# Swaps in an antibody Fv against an LSM domain protein

The target was an LSM domain protein from the Terrabacteria group, and the sequence used may represent just one domain of it. Its binding site consisted mostly of strands, with hydrophobic side chains bordered by acidic residues and loops.

Target: MKLWTYVDKNVRVILKNGKEFNGRVSGYDDEVANDNGEDCIYLDVGMELLYEFRESEIKSIEVLD

Starting Fv: VH: QVQLVQSGAEVKKPGASVKVSCKASGYTFTLHTINWVRQATGQGLEWMGWINPGNGKTGYAQKFQGRVTMTRNTSISTAYMELSSLRSEDTAVYYCARSVYTFGSGLREYWGQGTTVTVSS VL: QSVLTQPPSVSAAPGQKVTISCSGSSSNIGSNGVSWYQQLPGTAPKLLIYDNNKRKSGIPDRFSGSKSGTSATLGITGLQTGDEADYYCGTYEGPLSPYRVFGGGTKLTVL

Backbone model:
């Protein structure tokens, strides 16, 4: 999954546990740049927080814009 | 490696203000929330508030509302916490922490070394 | 009073096992993952466990975590004198709230 291609896009992230989140992808980190050992994206879900989504948790990403 | 380096110890009189800095390295500064937590001698951890360095938005614990201001300078990857109207009970070690929030999961934090602020009359 | 409840102290001999409990509510531990921190004397808190049971890189497997309902537990086996520290649980309030909550801390003494 080419996670870096979603930066600055509005997306629907569907997790493997079935949960869905809509928001703008604010950033990307690869497994070397972070301490979780895998690629991840950060999503602004309309709250004041940025949430980390790890590649292993993601089922699919749908671009909305 | 994630690293947060805080400014040095401060001694202040009651009624003064203090501004503690927290310089980040080893990660993309704007992608992670910075939390500020303090600990008085022999006491537990007390959350003060957070800043989103990407957009500068903040949220403060009710106890500190009106006395605390959290800011950042993204060009030097540095967060700041300013506490005004200091009292003796504000004597504590002040920590910044880079917090990684995950939905429905835990929270990962990496802490600065702490800044001792002593408020004495 | 702290939002999360921990016993104020626990103790055991070297080589033994201890557990440290952390009790919260449905809006914090019940909704969010729990992290555990070790604070050695004179140092900043150090992350041990996140996401209830995941060890941070470099933390030995004698440290473990679990969560059941609104309670979490830190387990430490094979106690060493260097494990003598304060231990804190932490999480955040509500499903989308940035508000951090901590336990009051547990002093571990290794006799």
């Amino acid at each position: 999954m080419k996670l870096w291609t979603y930066v600055d896009k509005n997306v629907r992230v569907i997790l493997k546990n079935g949960k869905e989140f809509n928001g703008r992808v604010s950033g990307y980190d690869d497994e070397v740049a972070n301490d979780n050992g895998e690629d991840c994206i950060y999503l602004d879900v309309g709250m004041e927080l940025l949430y980390e989504f790890r590649e292993s948790e993601i089922k699919s990403i749908e671009v909305l814009d | 490696q994630v690293q947060l380096v805080q400014s040095g110890a401060e001694v202040k009189k009651p009624g003064a203000s203090v501004k503690v800095s927290c310089k980040a390295s080893g990660y993309t500064f704007t992608l992670h929330t910075i939390n500020w937590v303090r600990q008085a001698t022999g006491q537990g951890l007390e959350w003060m508030g957070w800043i989103n360095p990407g957009n500068g938005k903040t949220g403060y614990a009710q106890k500190f509302q009106g006395r605390v201001t959290m800011t950042r300078n993204t060009s030097i990857s540095t967060a700041y916490m300013e506490l005004s109207s200091l009292r003796s009970e504000d004597t504590a070690v002040y920590y910044c922490a880079r917090s990684v929030y995950t939905f429905g999961s835990g929270l990962r934090e990496y802490w600065g070394q702490g800044t001792t602020v002593t408020v004495s009359s | 009073q702290s939002v999360l409840t921990q016993p104020p102290s626990v103790s055991a001999a070297p080589g033994q096992k201890v557990t440290i409990s952390c009790s919260g509510s449905s809006s914090n531990i019940g909704s969010n993952g729990v992290s555990w921190y070790q604070q050695l004397p004179g140092t900043a808190p150090k992350l041990l466990i996140y996401d209830n049971n995941k060890r941070k890189s470099g933390i030995p497997d004698r440290f473990s975590g679990s969560k059941s309902g609104t309670s979490a537990t830190l387990g430490i086996t094979g106690l060493q004198t260097g494990d003598e520290a304060d231990y804190y649980c932490g999480t955040y309030e509500g499903p989308l709230s940035p508000y951090r909550v901590f336990g009051g801390g547990t002093k571990l003494t290794v006799l």

Structures and outcomes were computed, not measured, with each binding change reflecting how a model judged that variant's interface. The prefixes H: and L: mark the binder's heavy and light chains, target residues carry no prefix, and numbering is sequential along each chain.

In the starting model, CDR-H3 ran alongside the target strand holding Y51 and E52. CDR-H1 lay against Y42, CDR-H2 met E48, and CDR-L3 touched L49 and Y51.

## L:S97Y

L:S97Y left the modelled interface essentially unchanged. The CDR-L3 serine had only grazed L49 and Y51, and the tyrosine found no lasting partner. H:T33 picked up L49 while L:L96 lost Y51. The starting design remained the current lead.

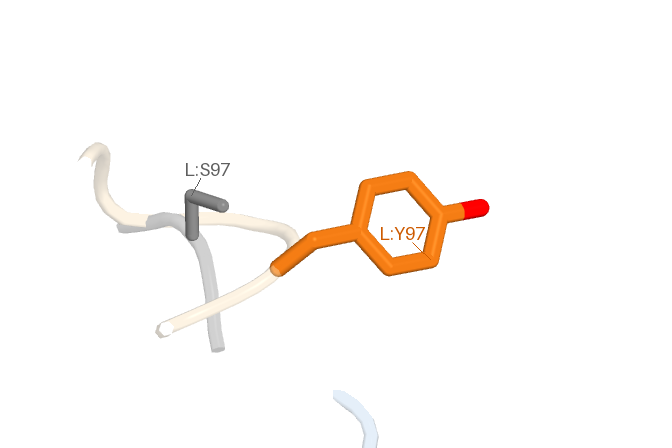
L:S97Y is shown with the old side chain gray and the new one orange, while target residues, blue in close-ups, are too distant to appear. These views use one predicted model apiece and draw its polar contacts as dashes; the description keeps to bonds found in a majority of the models.

## H:L31V

H:L31V was predicted to impair binding and was dropped. The CDR-H1 leucine had rested against G27 and Y42. A shorter, β-branched valine may have reached that surface poorly, but the variant could not be placed reliably enough to tell.

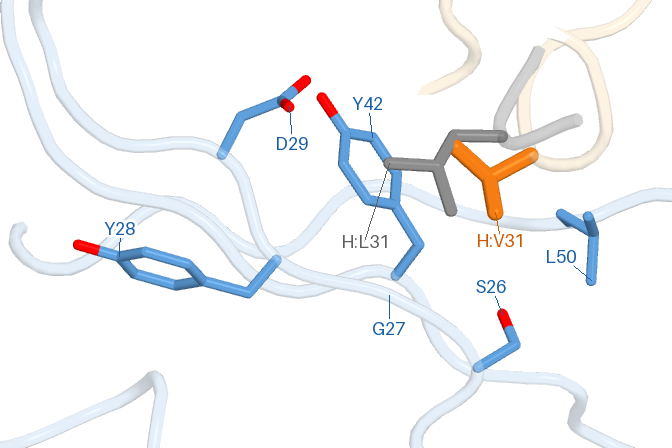
H:L31V is shown with target residues S26, G27, Y28, D29, Y42 and L50.

## H:F103D

With H:F103D the modelled interface improved, and this variant became the current lead. The CDR-H3 phenylalanine had leaned on K19, F21 and Y51. Aspartate kept F21, reached L15, hydrogen-bonded to N17 and made a backbone hydrogen bond to K19. Elsewhere, H:N52 and H:N55 gained hydrogen bonds to E48. The new polar bonds plausibly outweighed both the lost ring and the nearby negative charge of E57.

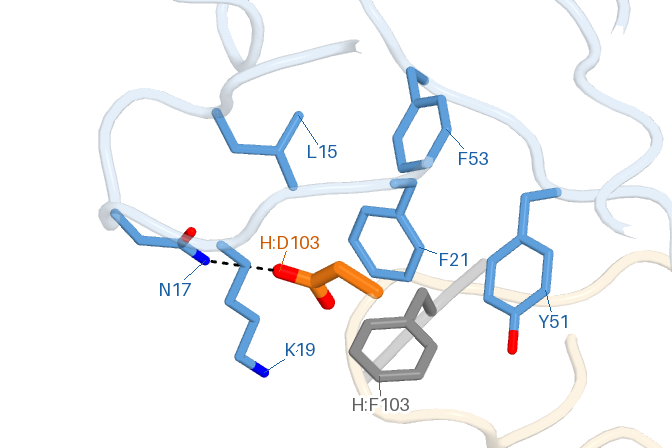
H:F103D is shown among target residues L15, N17, K19, F21, Y51 and F53.

## H:N55Y

The swap H:N55Y was predicted to destabilize the complex and was not kept. This CDR-H2 asparagine had hydrogen-bonded to E48, whereas tyrosine bonded to R24. H:W50 also lost E48, and H:N52 shifted its bond to that residue's backbone. The bulky ring seemed to loosen the loop's hold on the glutamate.

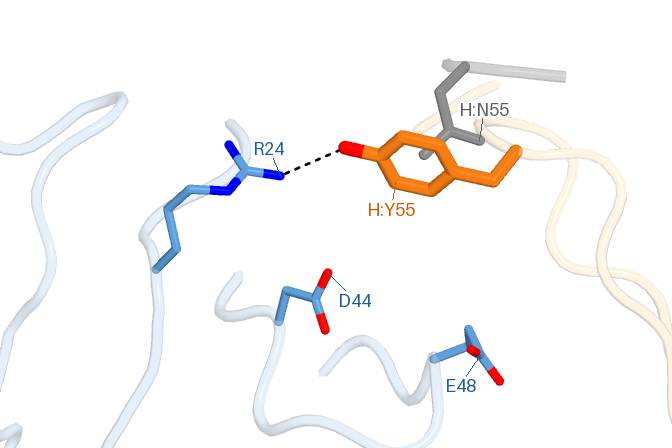
H:N55Y is shown near target residues R24, D44 and E48.

## H:V100Y

The modelled interface deteriorated with H:V100Y, so valine stayed. In the current lead, this CDR-H3 residue nestled against Y42, Y51 and E52. Tyrosine may have been too large for the space, although its placement was too uncertain to assign contacts.

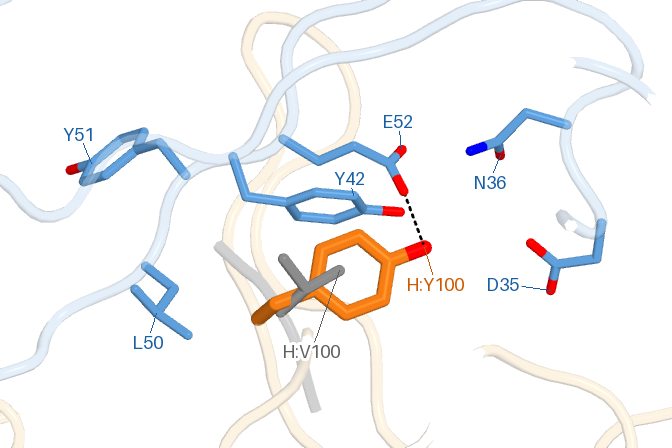
H:V100Y is shown with target residues D35, N36, Y42, L50, Y51 and E52.

## H:D103W

H:D103W was predicted to impair binding, and the current lead kept its aspartate. Tryptophan lay against L15, K19 and F21 but lacked the hydrogen bonds to N17 and K19. Nearby, H:Y101 lost its backbone pairing with L50, and H:V100 lost Y42. Both aromatics tried here fared worse than aspartate, suggesting that a compact hydrogen-bonding group mattered more than hydrophobic area.

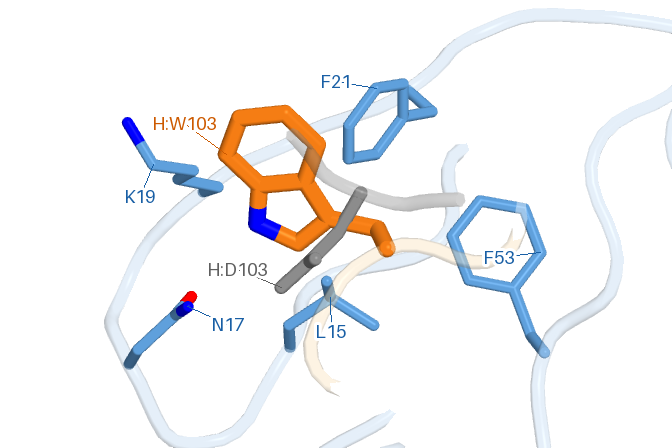
H:D103W is shown among target residues L15, N17, K19, F21 and F53.

## H:R108L

With H:R108L the modelled interface deteriorated sharply, and the swap was discarded. The CDR-H3 arginine had formed salt bridges with D35 and E52 and a hydrogen bond with N36. A leucine side chain can make none of these, which probably explained the loss, though the variant gave no trustworthy binding geometry.

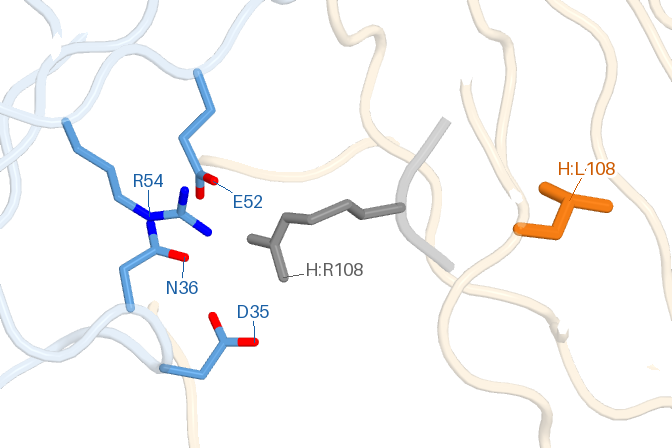
H:R108L is laid onto the earlier design's pose beside target residues D35, N36, E52 and R54.

## H:L31N

H:L31N was predicted to stabilize the complex and joined H:F103D in the current lead. Leucine had simply rested against D29 and Y42. Asparagine kept Y42, touched G27, and hydrogen-bonded to D29 and the backbone of Y28. In addition, H:T28 gained a backbone hydrogen bond to D29, and L:K56 a salt bridge with D35. An amide of roughly leucine's reach appeared to suit the polar groups along this strand.

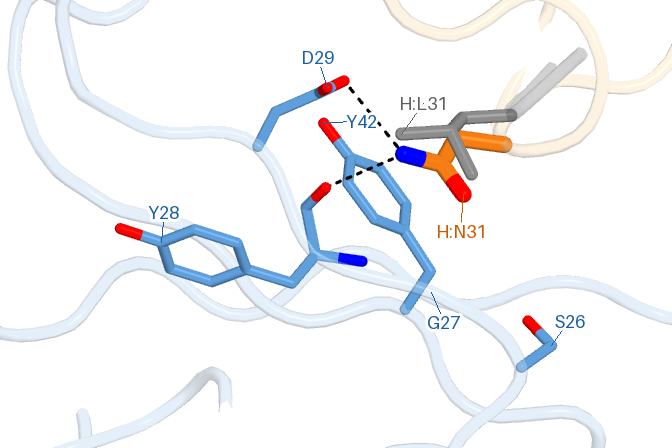
H:L31N is shown with target residues S26, G27, Y28, D29 and Y42.

## H:N55S

H:N55S was predicted to improve binding and was carried into the current lead. Serine hydrogen-bonded to E48 just as asparagine had, so the local contacts did not explain the gain. Farther away, L:Y50 gained a hydrogen bond to R54 and H:V2 met D35. The shorter side chain perhaps let the Fv settle differently while still holding E48.

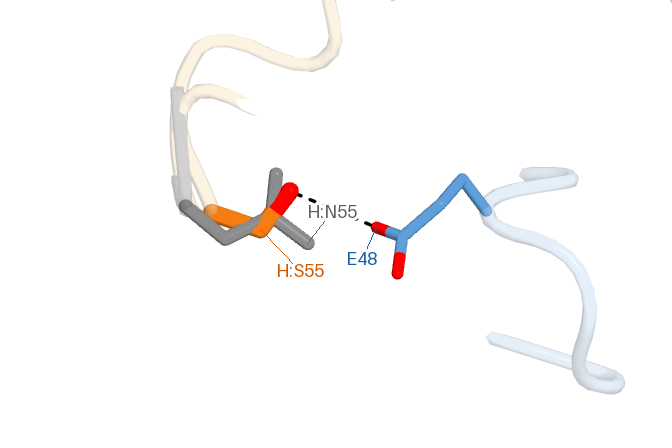
H:N55S is shown beside target residue E48.

## H:Y101F

Predicted binding hardly moved with H:Y101F, and the current lead stood. Both rings at this CDR-H3 position lay along L49, L50 and Y51, and both residues paired backbone to backbone with L50 and E52. The hydroxyl therefore seemed dispensable. The bond from L:Y50 to R54 disappeared without an evident net cost.

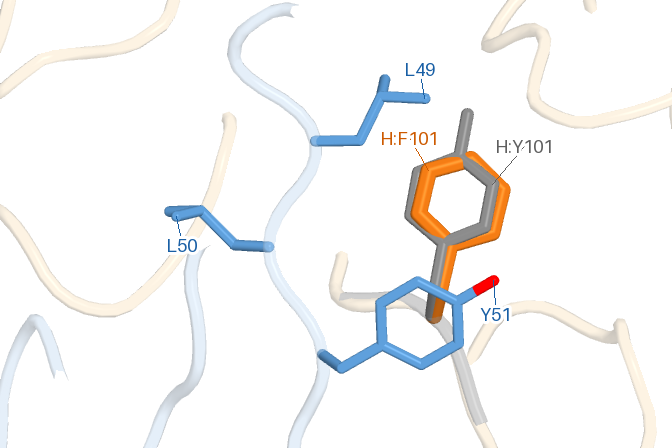
H:Y101F is shown against target residues L49, L50 and Y51.

## L:P98E

L:P98E was predicted to destabilize the complex and was set aside. The CDR-L3 proline had sat against L49, while glutamate made no consistent contact. L:L96 also moved from L49 to M47. A flexible, charged residue was probably a poor replacement for a rigid, nonpolar ring beside the target's leucine.

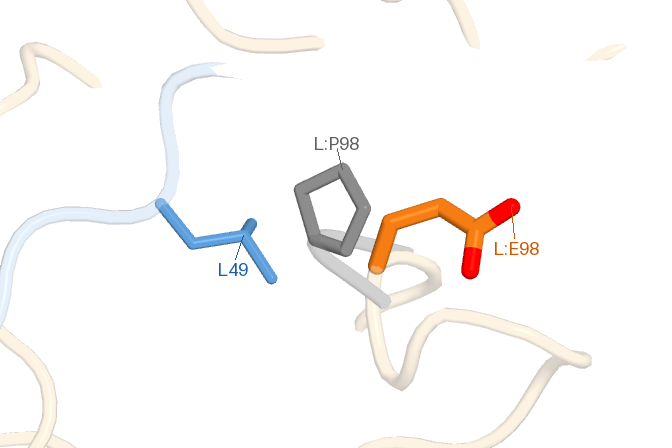
L:P98E is shown beside target residue L49.

## H:G26F

H:G26F made no appreciable difference to the modelled interface and was not adopted. The CDR-H1 glycine had skimmed A33 and N34, and phenylalanine only brushed A33. The position seemed too peripheral for the added ring to find a useful surface.

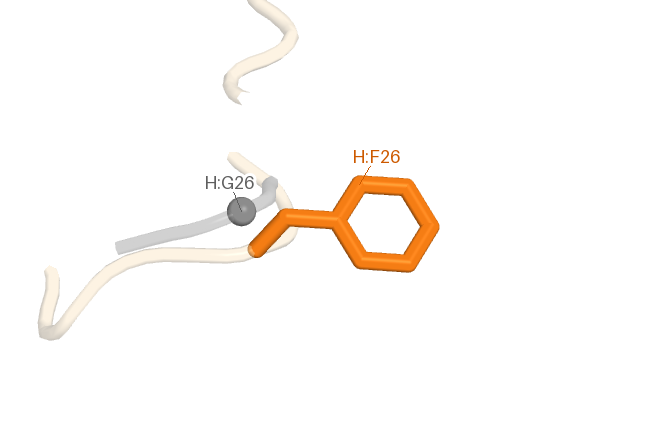
H:G26F is shown with no target residue near enough to draw.

## H:R108L alongside H:N31 and H:S55

Repeated on the current lead, H:R108L was predicted to impair binding, so arginine stayed. Leucine held no stable contact, giving up the salt bridges to D35 and E52 and the hydrogen bond to N36. Removing a positive charge near R54 and gaining a bond from H:Y110 to D35 apparently did not compensate.

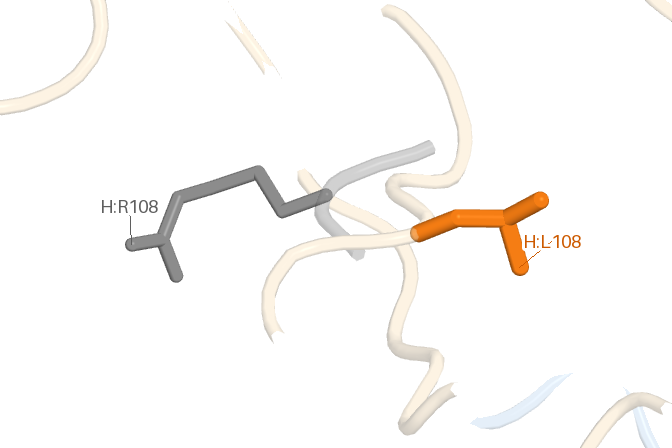
H:R108L is shown with the old binder laid onto the new pose and no target residue near enough to draw.

## H:N31L

The modelled interface deteriorated with the reversion H:N31L, and asparagine was retained. Leucine lay against S26, G27 and Y42 but lost the hydrogen bonds to D29 and the Y28 backbone. With no contact changes elsewhere, this supported those bonds as the source of asparagine's advantage.

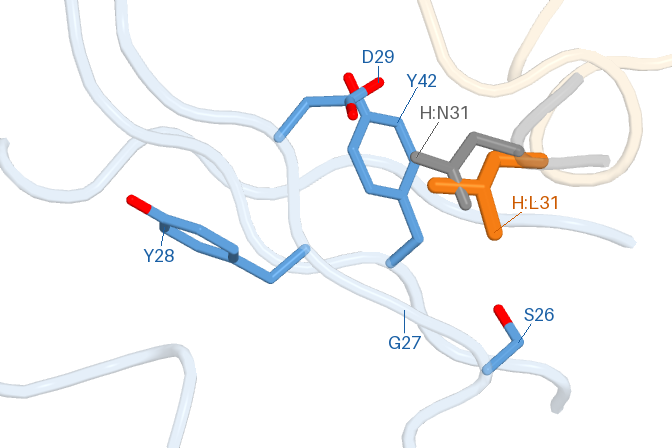
H:N31L is shown with target residues S26, G27, Y28, D29 and Y42.

## H:T28H

H:T28H left predicted binding about level, and the current lead kept threonine. That CDR-H1 residue already hydrogen-bonded to D29. Histidine preserved the bond and added backbone-mediated ones with Y28 and D29, while H:V2 lost D35. The extra hydrogen bonds brought no clear benefit, for reasons the contacts left open.

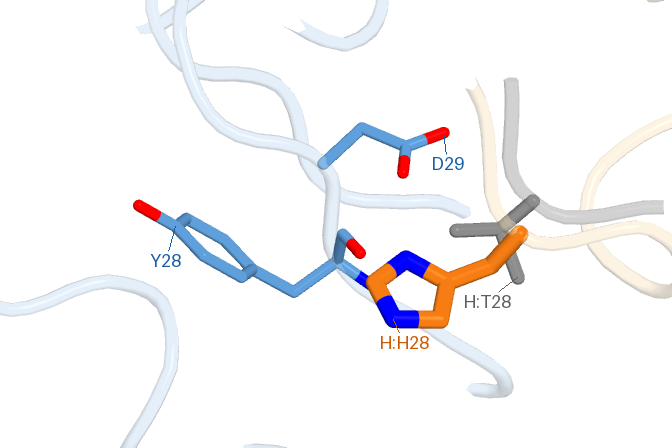
H:T28H is shown beside target residues Y28 and D29.

## The design with H:F103D, H:L31N and H:N55S

The best design overall carried these three heavy-chain swaps. Its modelled interface was far better than the starting one and was predicted with moderate confidence.

Final Fv: VH: QVQLVQSGAEVKKPGASVKVSCKASGYTFTNHTINWVRQATGQGLEWMGWINPGSGKTGYAQKFQGRVTMTRNTSISTAYMELSSLRSEDTAVYYCARSVYTDGSGLREYWGQGTTVTVSS VL: QSVLTQPPSVSAAPGQKVTISCSGSSSNIGSNGVSWYQQLPGTAPKLLIYDNNKRKSGIPDRFSGSKSGTSATLGITGLQTGDEADYYCGTYEGPLSPYRVFGGGTKLTVL

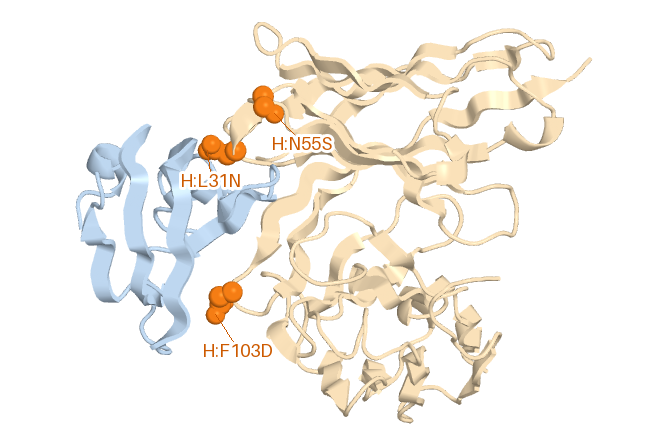
The final complex is shown with the target pale blue, the binder pale orange and the changed side chains as orange spheres.

## What this target wanted from a binder

The predictions favored a CDR-H3 anchored by charge and backbone pairing. Arginine at H:108 bridged D35 and E52, either tyrosine or phenylalanine at H:101 lay along the strand from L49 to E52, and a compact valine at H:100 fitted against Y42.

Around that core, they favored small hydrogen-bonding side chains: aspartate at H:103 facing N17 and K19, asparagine at H:31 facing Y28 and D29, and serine at H:55 facing E48. Proline at L:98 provided a nonpolar partner for L49.

They disfavored large aromatics at H:55, H:100 and H:103, leucine or valine at H:31, leucine in place of the H:108 charge, and glutamate at L:98. Larger side chains at H:26, H:28 and L:97 were tolerated but offered no predicted gain.